# Exploring a minibinder against an AIM24 family protein

The target is an AIM24 family protein from Actinomycetes, possibly a single domain of it: MDLNLRGQSVTRVCFDATLTFLTSEDYEVRVETDASIQVPGGDLVLFGPESPGAAAVQLVSLVHDAVASAEVGSAGDLLISFESGAELAVAPNSDYEAWGLVGPSGSRVVCMPGGEIARWSEQ

The starting design is a minibinder of 75 residues: SILERRTVSSMDEALAQQDEIIAEKGYELLGKQRRGDLVNVAFLRKGNNDYYIVIYKDEDSPQGDYILVEMQIKQ

Folding the sequences together gives this model.
């Protein structure tokens, strides 16, 4: 499944109750479970959305980076690749939502517990 | 790119050093985010460049140390 975010850039990274990325087209990517980030030339870093630890440095470096692709695997895993070569990956969680996408018009894509994808759009 | 990395004994000391860096370098503070004692991020600008100061708890430190990272964002 393609989330059609290609060409958008990250405008802000937020460390609130969850990890959130804002994009240049006013999309919001929410990371609600453990995830990984790898920037070019660096190690793969594992993190949780409530306490990113050292990954906060890599995550902030995504500001102004452009999305090369944003895809959902058959298991419901999210993979975002950036033009820099950075990659963000989020696996499904068996107990709660793992990630979500909120569009500017109220469209939503949610990785449900267990990896099924729920989709809404503004009526 | 990383401009400086420091180990600091507490979040309070790290926040004091963050404020000191902002004043000494003449950064404009655009905003801050903080999640308890786990992470703090200051969003900064000087001239045409964006900067961040990230403070995070070193989960591997037996002393409970914090890491302060001053960085310039590409562009």
């Amino acid at each position: 499944m393609d989330l059609n975010l290609r060409g958008q850039s990250v405008t802000r990274v937020c460390f609130d109750a969850t990890l959130t990325f804002l994009t240049s087209e006013d999309y919001e990517v929410r990371v609600e479970t453990d995830a990984s980030i790898q920037v070019p030339g660096g190690d793969l870093v594992l993190f949780g959305p409530e306490s990113p630890g050292a990954a906060a440095v890599q995550l902030v470096s995504l500001v102004h980076d452009a999305v090369a692709s944003a895809e959902v695997g058959s298991a419901g895993d999210l993979l975002i690749s950036f033009e820099s070569g950075a990659e963000l990956a989020v696996a499904p969680n068996s107990d709660y939502e793992a990630w979500g996408l909120v569009g500017p018009s109220g469209s939503r894509v949610v990785c449900m517990p267990g990896g099924e994808i729920a989709r809404w759009s503004e009526q | 790119s990383i401009l400086e990395r420091r180990t600091v004994s507490s979040m309070d000391e790290a926040l004091a050093q963050q404020d000191e860096i902002i004043a000494e370098k003449g950064y404009e503070l655009l905003g801050k985010q903080r999640r308890g004692d786990l992470v703090n991020v200051a969003f900064l600008r000087k001239g045409n460049n964006d900067y961040y100061i990230v403070i995070y708890k070193d989960e591997d430190s037996p002393q409970g140390d914090y890491i302060l990272v001053e960085m310039q964002i590409k562009q």

The target's site includes a strand running from Arg12 to Phe15, a loop from Glu50 to Gly53, and a helical stretch carrying Ala54, Ala56, Val57, Val60 and Ser61, followed by Val63 and His64. The binder faces it mainly with its strands. Every structure and effect described here comes from computer prediction, not measurement.

## Gln33Leu

What happens when leucine replaces Gln33 in the binder's second strand? The mutation is predicted to be harmful. Glutamine rests against the target's Cys14 and hydrogen bonds to the Phe15 backbone. With leucine the complex cannot be modelled reliably, so the cause is uncertain, and the starting design remains the current lead.

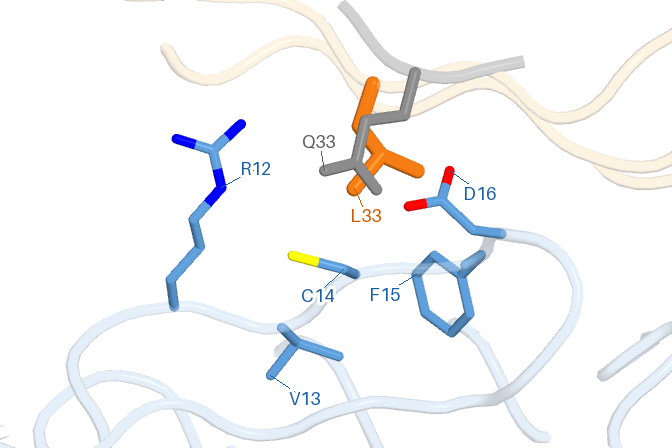
Gln33Leu beside target residues Arg12 to Asp16, with the old side chain gray, the new one orange and the target blue. Only one of the repeated predictions is pictured each time, with dashes for its possible hydrogen bonds; the text counts only contacts that most of the models share.

## Gly31Glu

How does glutamate fare in place of Gly31, on the same strand? It is predicted to stabilize the complex and joins the current lead. Glycine has no steady contact, whereas glutamate forms a salt bridge with the target's Arg12, a likely source of the gain.

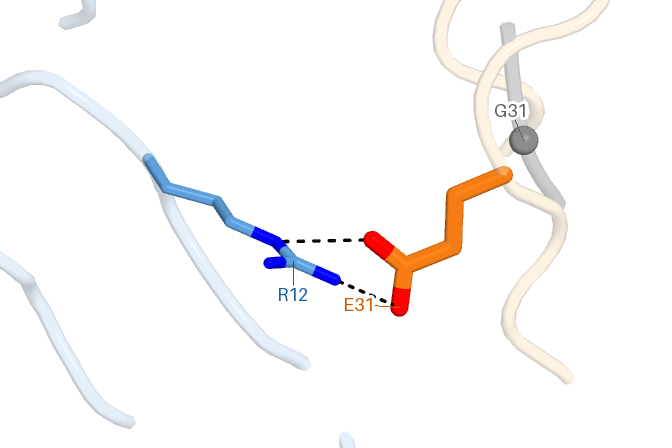
Gly31Glu beside the target's Arg12.

## Tyr56Val

What if Tyr56, in the binder's fourth strand, shrinks to valine? The calculation disfavors this, so tyrosine stays. Its ring covers the target's Gly53, Ala54 and Val57, while valine reaches only Gly53, suggesting that this position needs a longer reach.

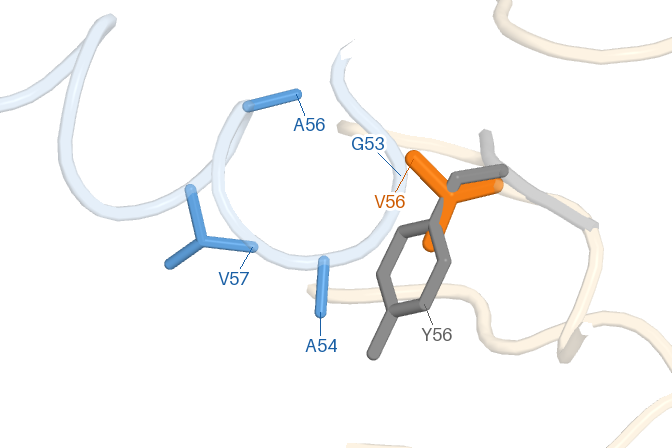
Tyr56Val with the target's Gly53, Ala54, Ala56 and Val57.

## Tyr52Leu

Can leucine stand in for Tyr52 on that strand? The swap is predicted to be damaging and is dropped. Tyrosine spans the target's Val60 and Val63, but leucine touches only Val60. The hydrogen bond from the binder's Asp50 to the target's His64 also disappears.

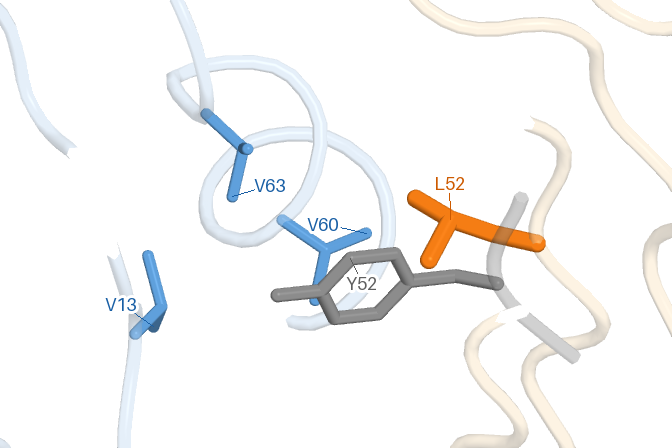
Tyr52Leu with the target's Val13, Val60 and Val63.

## Ile2His

What does histidine do in place of Ile2, in the binder's first strand? It is predicted to be harmless, with no real gain, and isoleucine is retained. Histidine meets the target's Val57 where isoleucine has no steady partner, so an added contact need not improve a design.

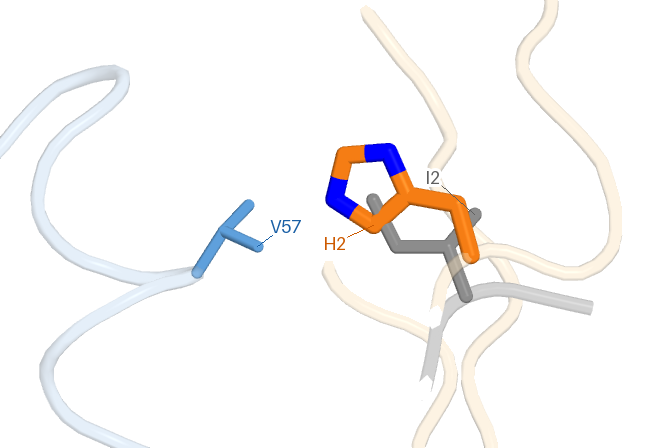
Ile2His near the target's Val57.

## Glu31Met

Suppose the binder's Glu31 becomes methionine: what follows? This is predicted to destabilize the complex. Methionine still lies against the target's Arg12 but cannot form the salt bridge, which suggests that charge matters here beyond simply filling space. Glutamate stays.

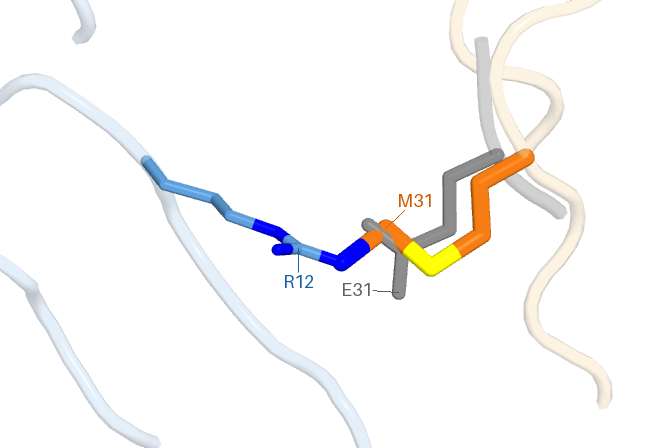
Glu31Met beside the target's Arg12.

## Arg35Met

How does methionine compare with Arg35 in the binder's second strand? It is favored by the calculation and carried forward. Arginine touches the target's Glu50 and hydrogen bonds to its backbone, while methionine nestles against Phe15, Glu50, Ser51 and Pro52. An uncharged side chain probably suits the phenylalanine and proline rings better.

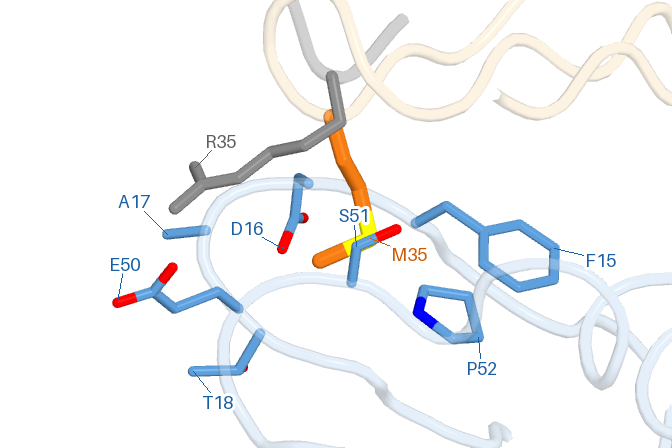
Arg35Met with target residues Phe15 to Thr18 and Glu50 to Pro52.

## Val54Trp

What comes of exchanging Val54, in the binder's fourth strand, for tryptophan? The mutation is predicted to be severely damaging and is discarded. Valine fits against the target's Ala56 and Val57, but the variant has no dependable binding arrangement. The large ring probably lacks room against the helix.

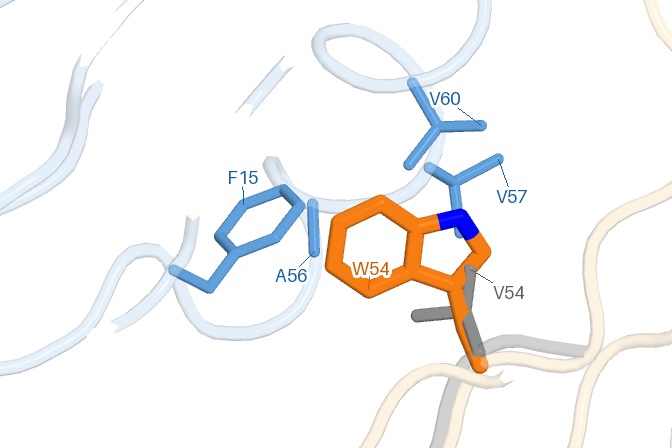
Val54Trp laid onto the earlier design's pose, with the target's Phe15, Ala56, Val57 and Val60.

## Lys32Glu

Does turning Lys32 into glutamate, in the binder's second strand, make a difference? The charge reversal is predicted to be helpful and enters the current lead. Neither residue touches the target consistently, so the contacts do not explain the gain. A longer-range electrostatic effect is one possibility.

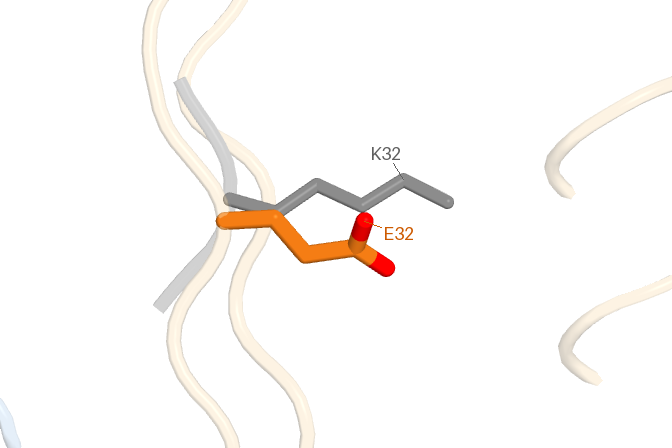
Lys32Glu, with no target residue close enough to be drawn.

## Val41Glu

And what about glutamate in place of Val41, in the binder's third strand? This is strongly disfavored by the calculation, and valine remains. Valine presses against the target's Phe15, whereas the variant cannot be placed with confidence. Burying a charge beside an aromatic ring is likely to be costly.

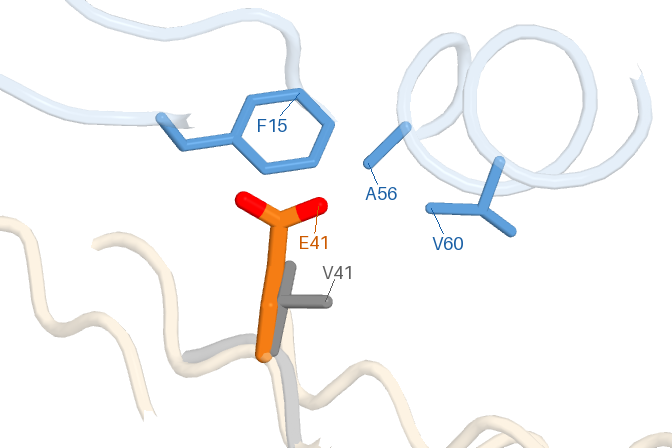
Val41Glu laid onto the earlier design's pose, with the target's Phe15, Ala56 and Val60.

## Gln33Met

How does the binder respond when Gln33 becomes methionine? The mutation is predicted to be tolerated, without improving on the current lead, which keeps glutamine. Methionine preserves contact with the target's Cys14 and Phe15 but gives up the backbone hydrogen bond. That bond therefore seems dispensable, and leucine's earlier trouble may lie in its branched shape.

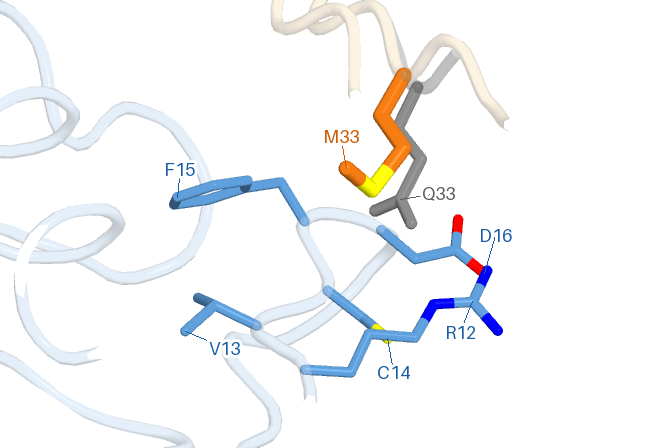
Gln33Met beside target residues Arg12 to Asp16.

## Ile73Leu

What if Ile73, in the binder's terminal loop, becomes its isomer leucine? The change is predicted to be advantageous and is kept. Both touch the target's Val63, so the benefit may come from adjustments elsewhere. The binder's Gln33 gains a hydrogen bond to the target's Val13 backbone, while binder residues Asp50 and Met71 settle against His64 and Ser61, respectively.

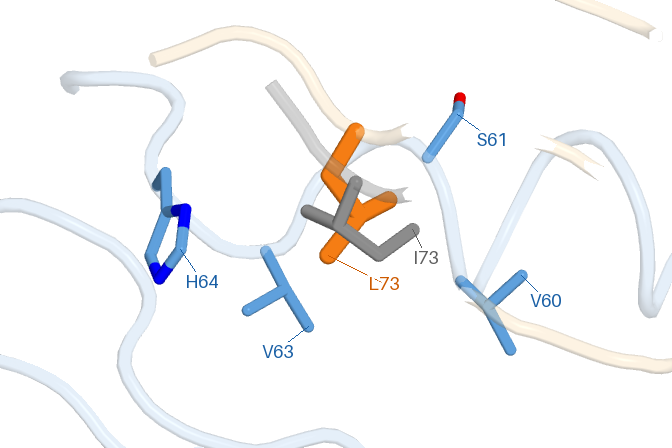
Ile73Leu with the target's Val60, Ser61, Val63 and His64.

## Lys74Ser

How does serine fare in place of the neighboring Lys74? It is predicted to be harmful, so lysine stays. A backbone hydrogen bond to the target's His64 survives, but Gln33 in the binder loses its bond to Val13, and packing against the target's Val63 and His64 thins. The effect may thus be indirect.

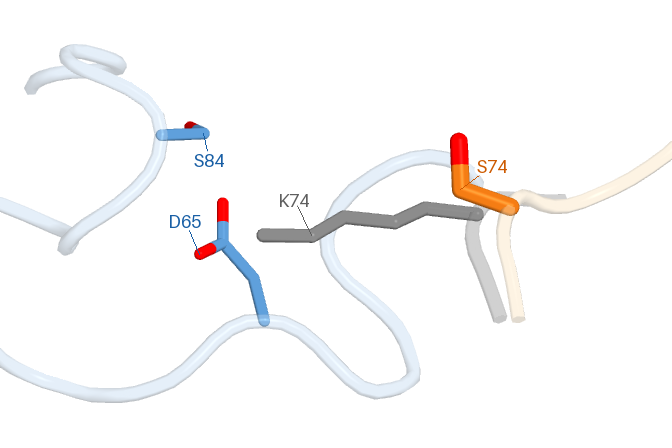
Lys74Ser with the target's Asp65 and Ser84.

## Met35Val and Val39Leu

What happens when the binder's Met35 becomes valine and Val39, in the third strand, becomes leucine? Together they are predicted to stabilize the complex, and both are adopted. Val35 only grazes the target's Phe15 and Glu50, giving up methionine's closer fit against them and Pro52. Leu39 keeps valine's contact with Pro52 and adds Phe15 and Ala56. This variant alone cannot apportion the credit.

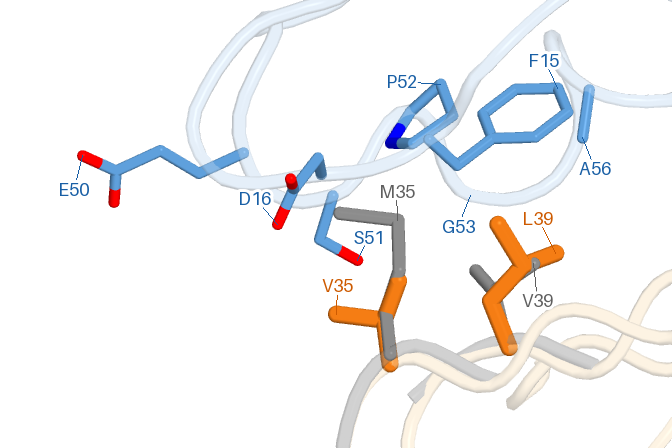
Met35Val and Val39Leu with the target's Phe15, Asp16, Glu50 to Gly53, and Ala56.

## Val35Met

Does it matter if the binder's Val35 returns to methionine? The reversal is predicted to be neutral, and valine stays, although methionine regains contact with the target's Phe15, Glu50 and Pro52. Since either residue serves alongside Leu39, the preceding gain appears to come from Val39Leu.

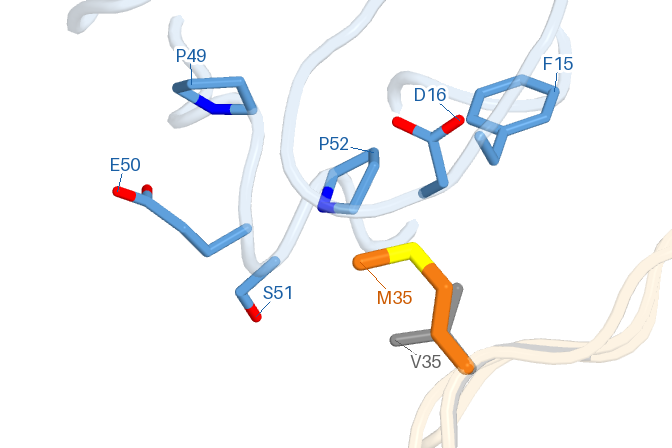
Val35Met with the target's Phe15, Asp16 and Pro49 to Pro52.

## Leu39Trp

What if the binder's Leu39 grows into tryptophan? This is predicted to destabilize the complex greatly, and leucine is retained. Leucine sits among the target's Phe15, Pro52 and Ala56, while tryptophan yields no trustworthy model of the complex. The space probably accommodates a modest increase over valine but not a double ring.

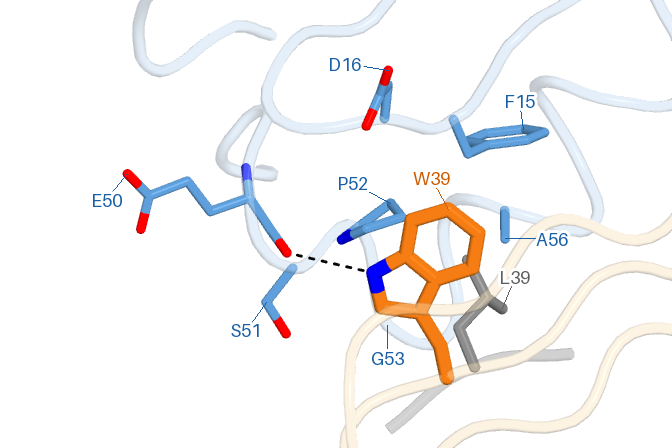
Leu39Trp laid onto the earlier design's pose, with the target's Phe15, Asp16, Glu50 to Gly53, and Ala56.

## Gln75Asn

What is the effect of shortening the binder's C-terminal Gln75 to asparagine? It is predicted to be harmless but no better, so glutamine remains. Both amides merely brush the target's His64, which fits a position with little say in the interface.

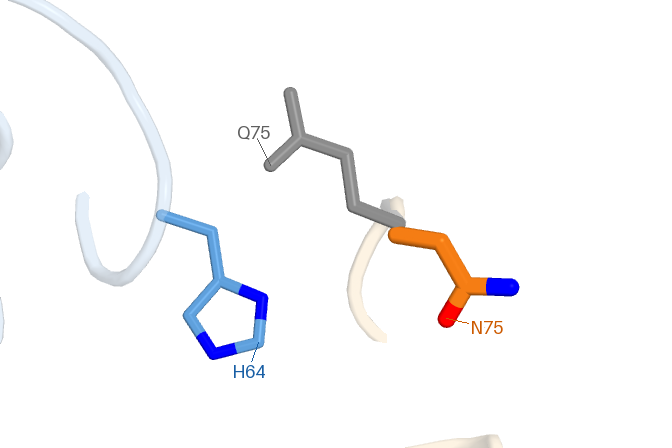
Gln75Asn near the target's His64.

## The resulting design and what the target wants

The best design overall carries Gly31Glu, Lys32Glu, Arg35Val, Val39Leu and Ile73Leu: SILERRTVSSMDEALAQQDEIIAEKGYELLEEQRVGDLLNVAFLRKGNNDYYIVIYKDEDSPQGDYILVEMQLKQ

The calculation favors it over the start by a wide margin, and its interface is predicted with confidence.

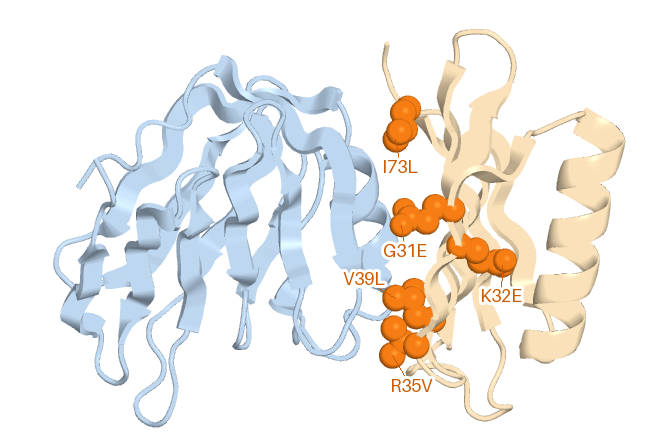
The final complex, with the target pale blue, the binder pale orange and side chains that differ from the start as orange spheres.

Along the target's strand, the predictions favor a negative charge at binder position 31 to pair with Arg12, and an unbranched glutamine or methionine at 33. Around the target's Phe15 and Pro52, they favor moderately sized nonpolar residues: leucine at 39, valine at 41, and valine or methionine at 35.

Along the target's helix and the residues just beyond it, the preferred binder has a small valine at 54 between far-reaching tyrosines at 52 and 56, with leucine at 73. The binder's Asp50, Val69 and Met71 also make contact here, though no variant tests them. Glutamate at 32 and lysine at 74 are favored for less evident reasons.

The predictions argue most strongly against tryptophan at 39 or 54 and a negative charge at 41. They also discourage trimming either tyrosine, placing leucine at 33, or giving up the salt bridge to the target's Arg12.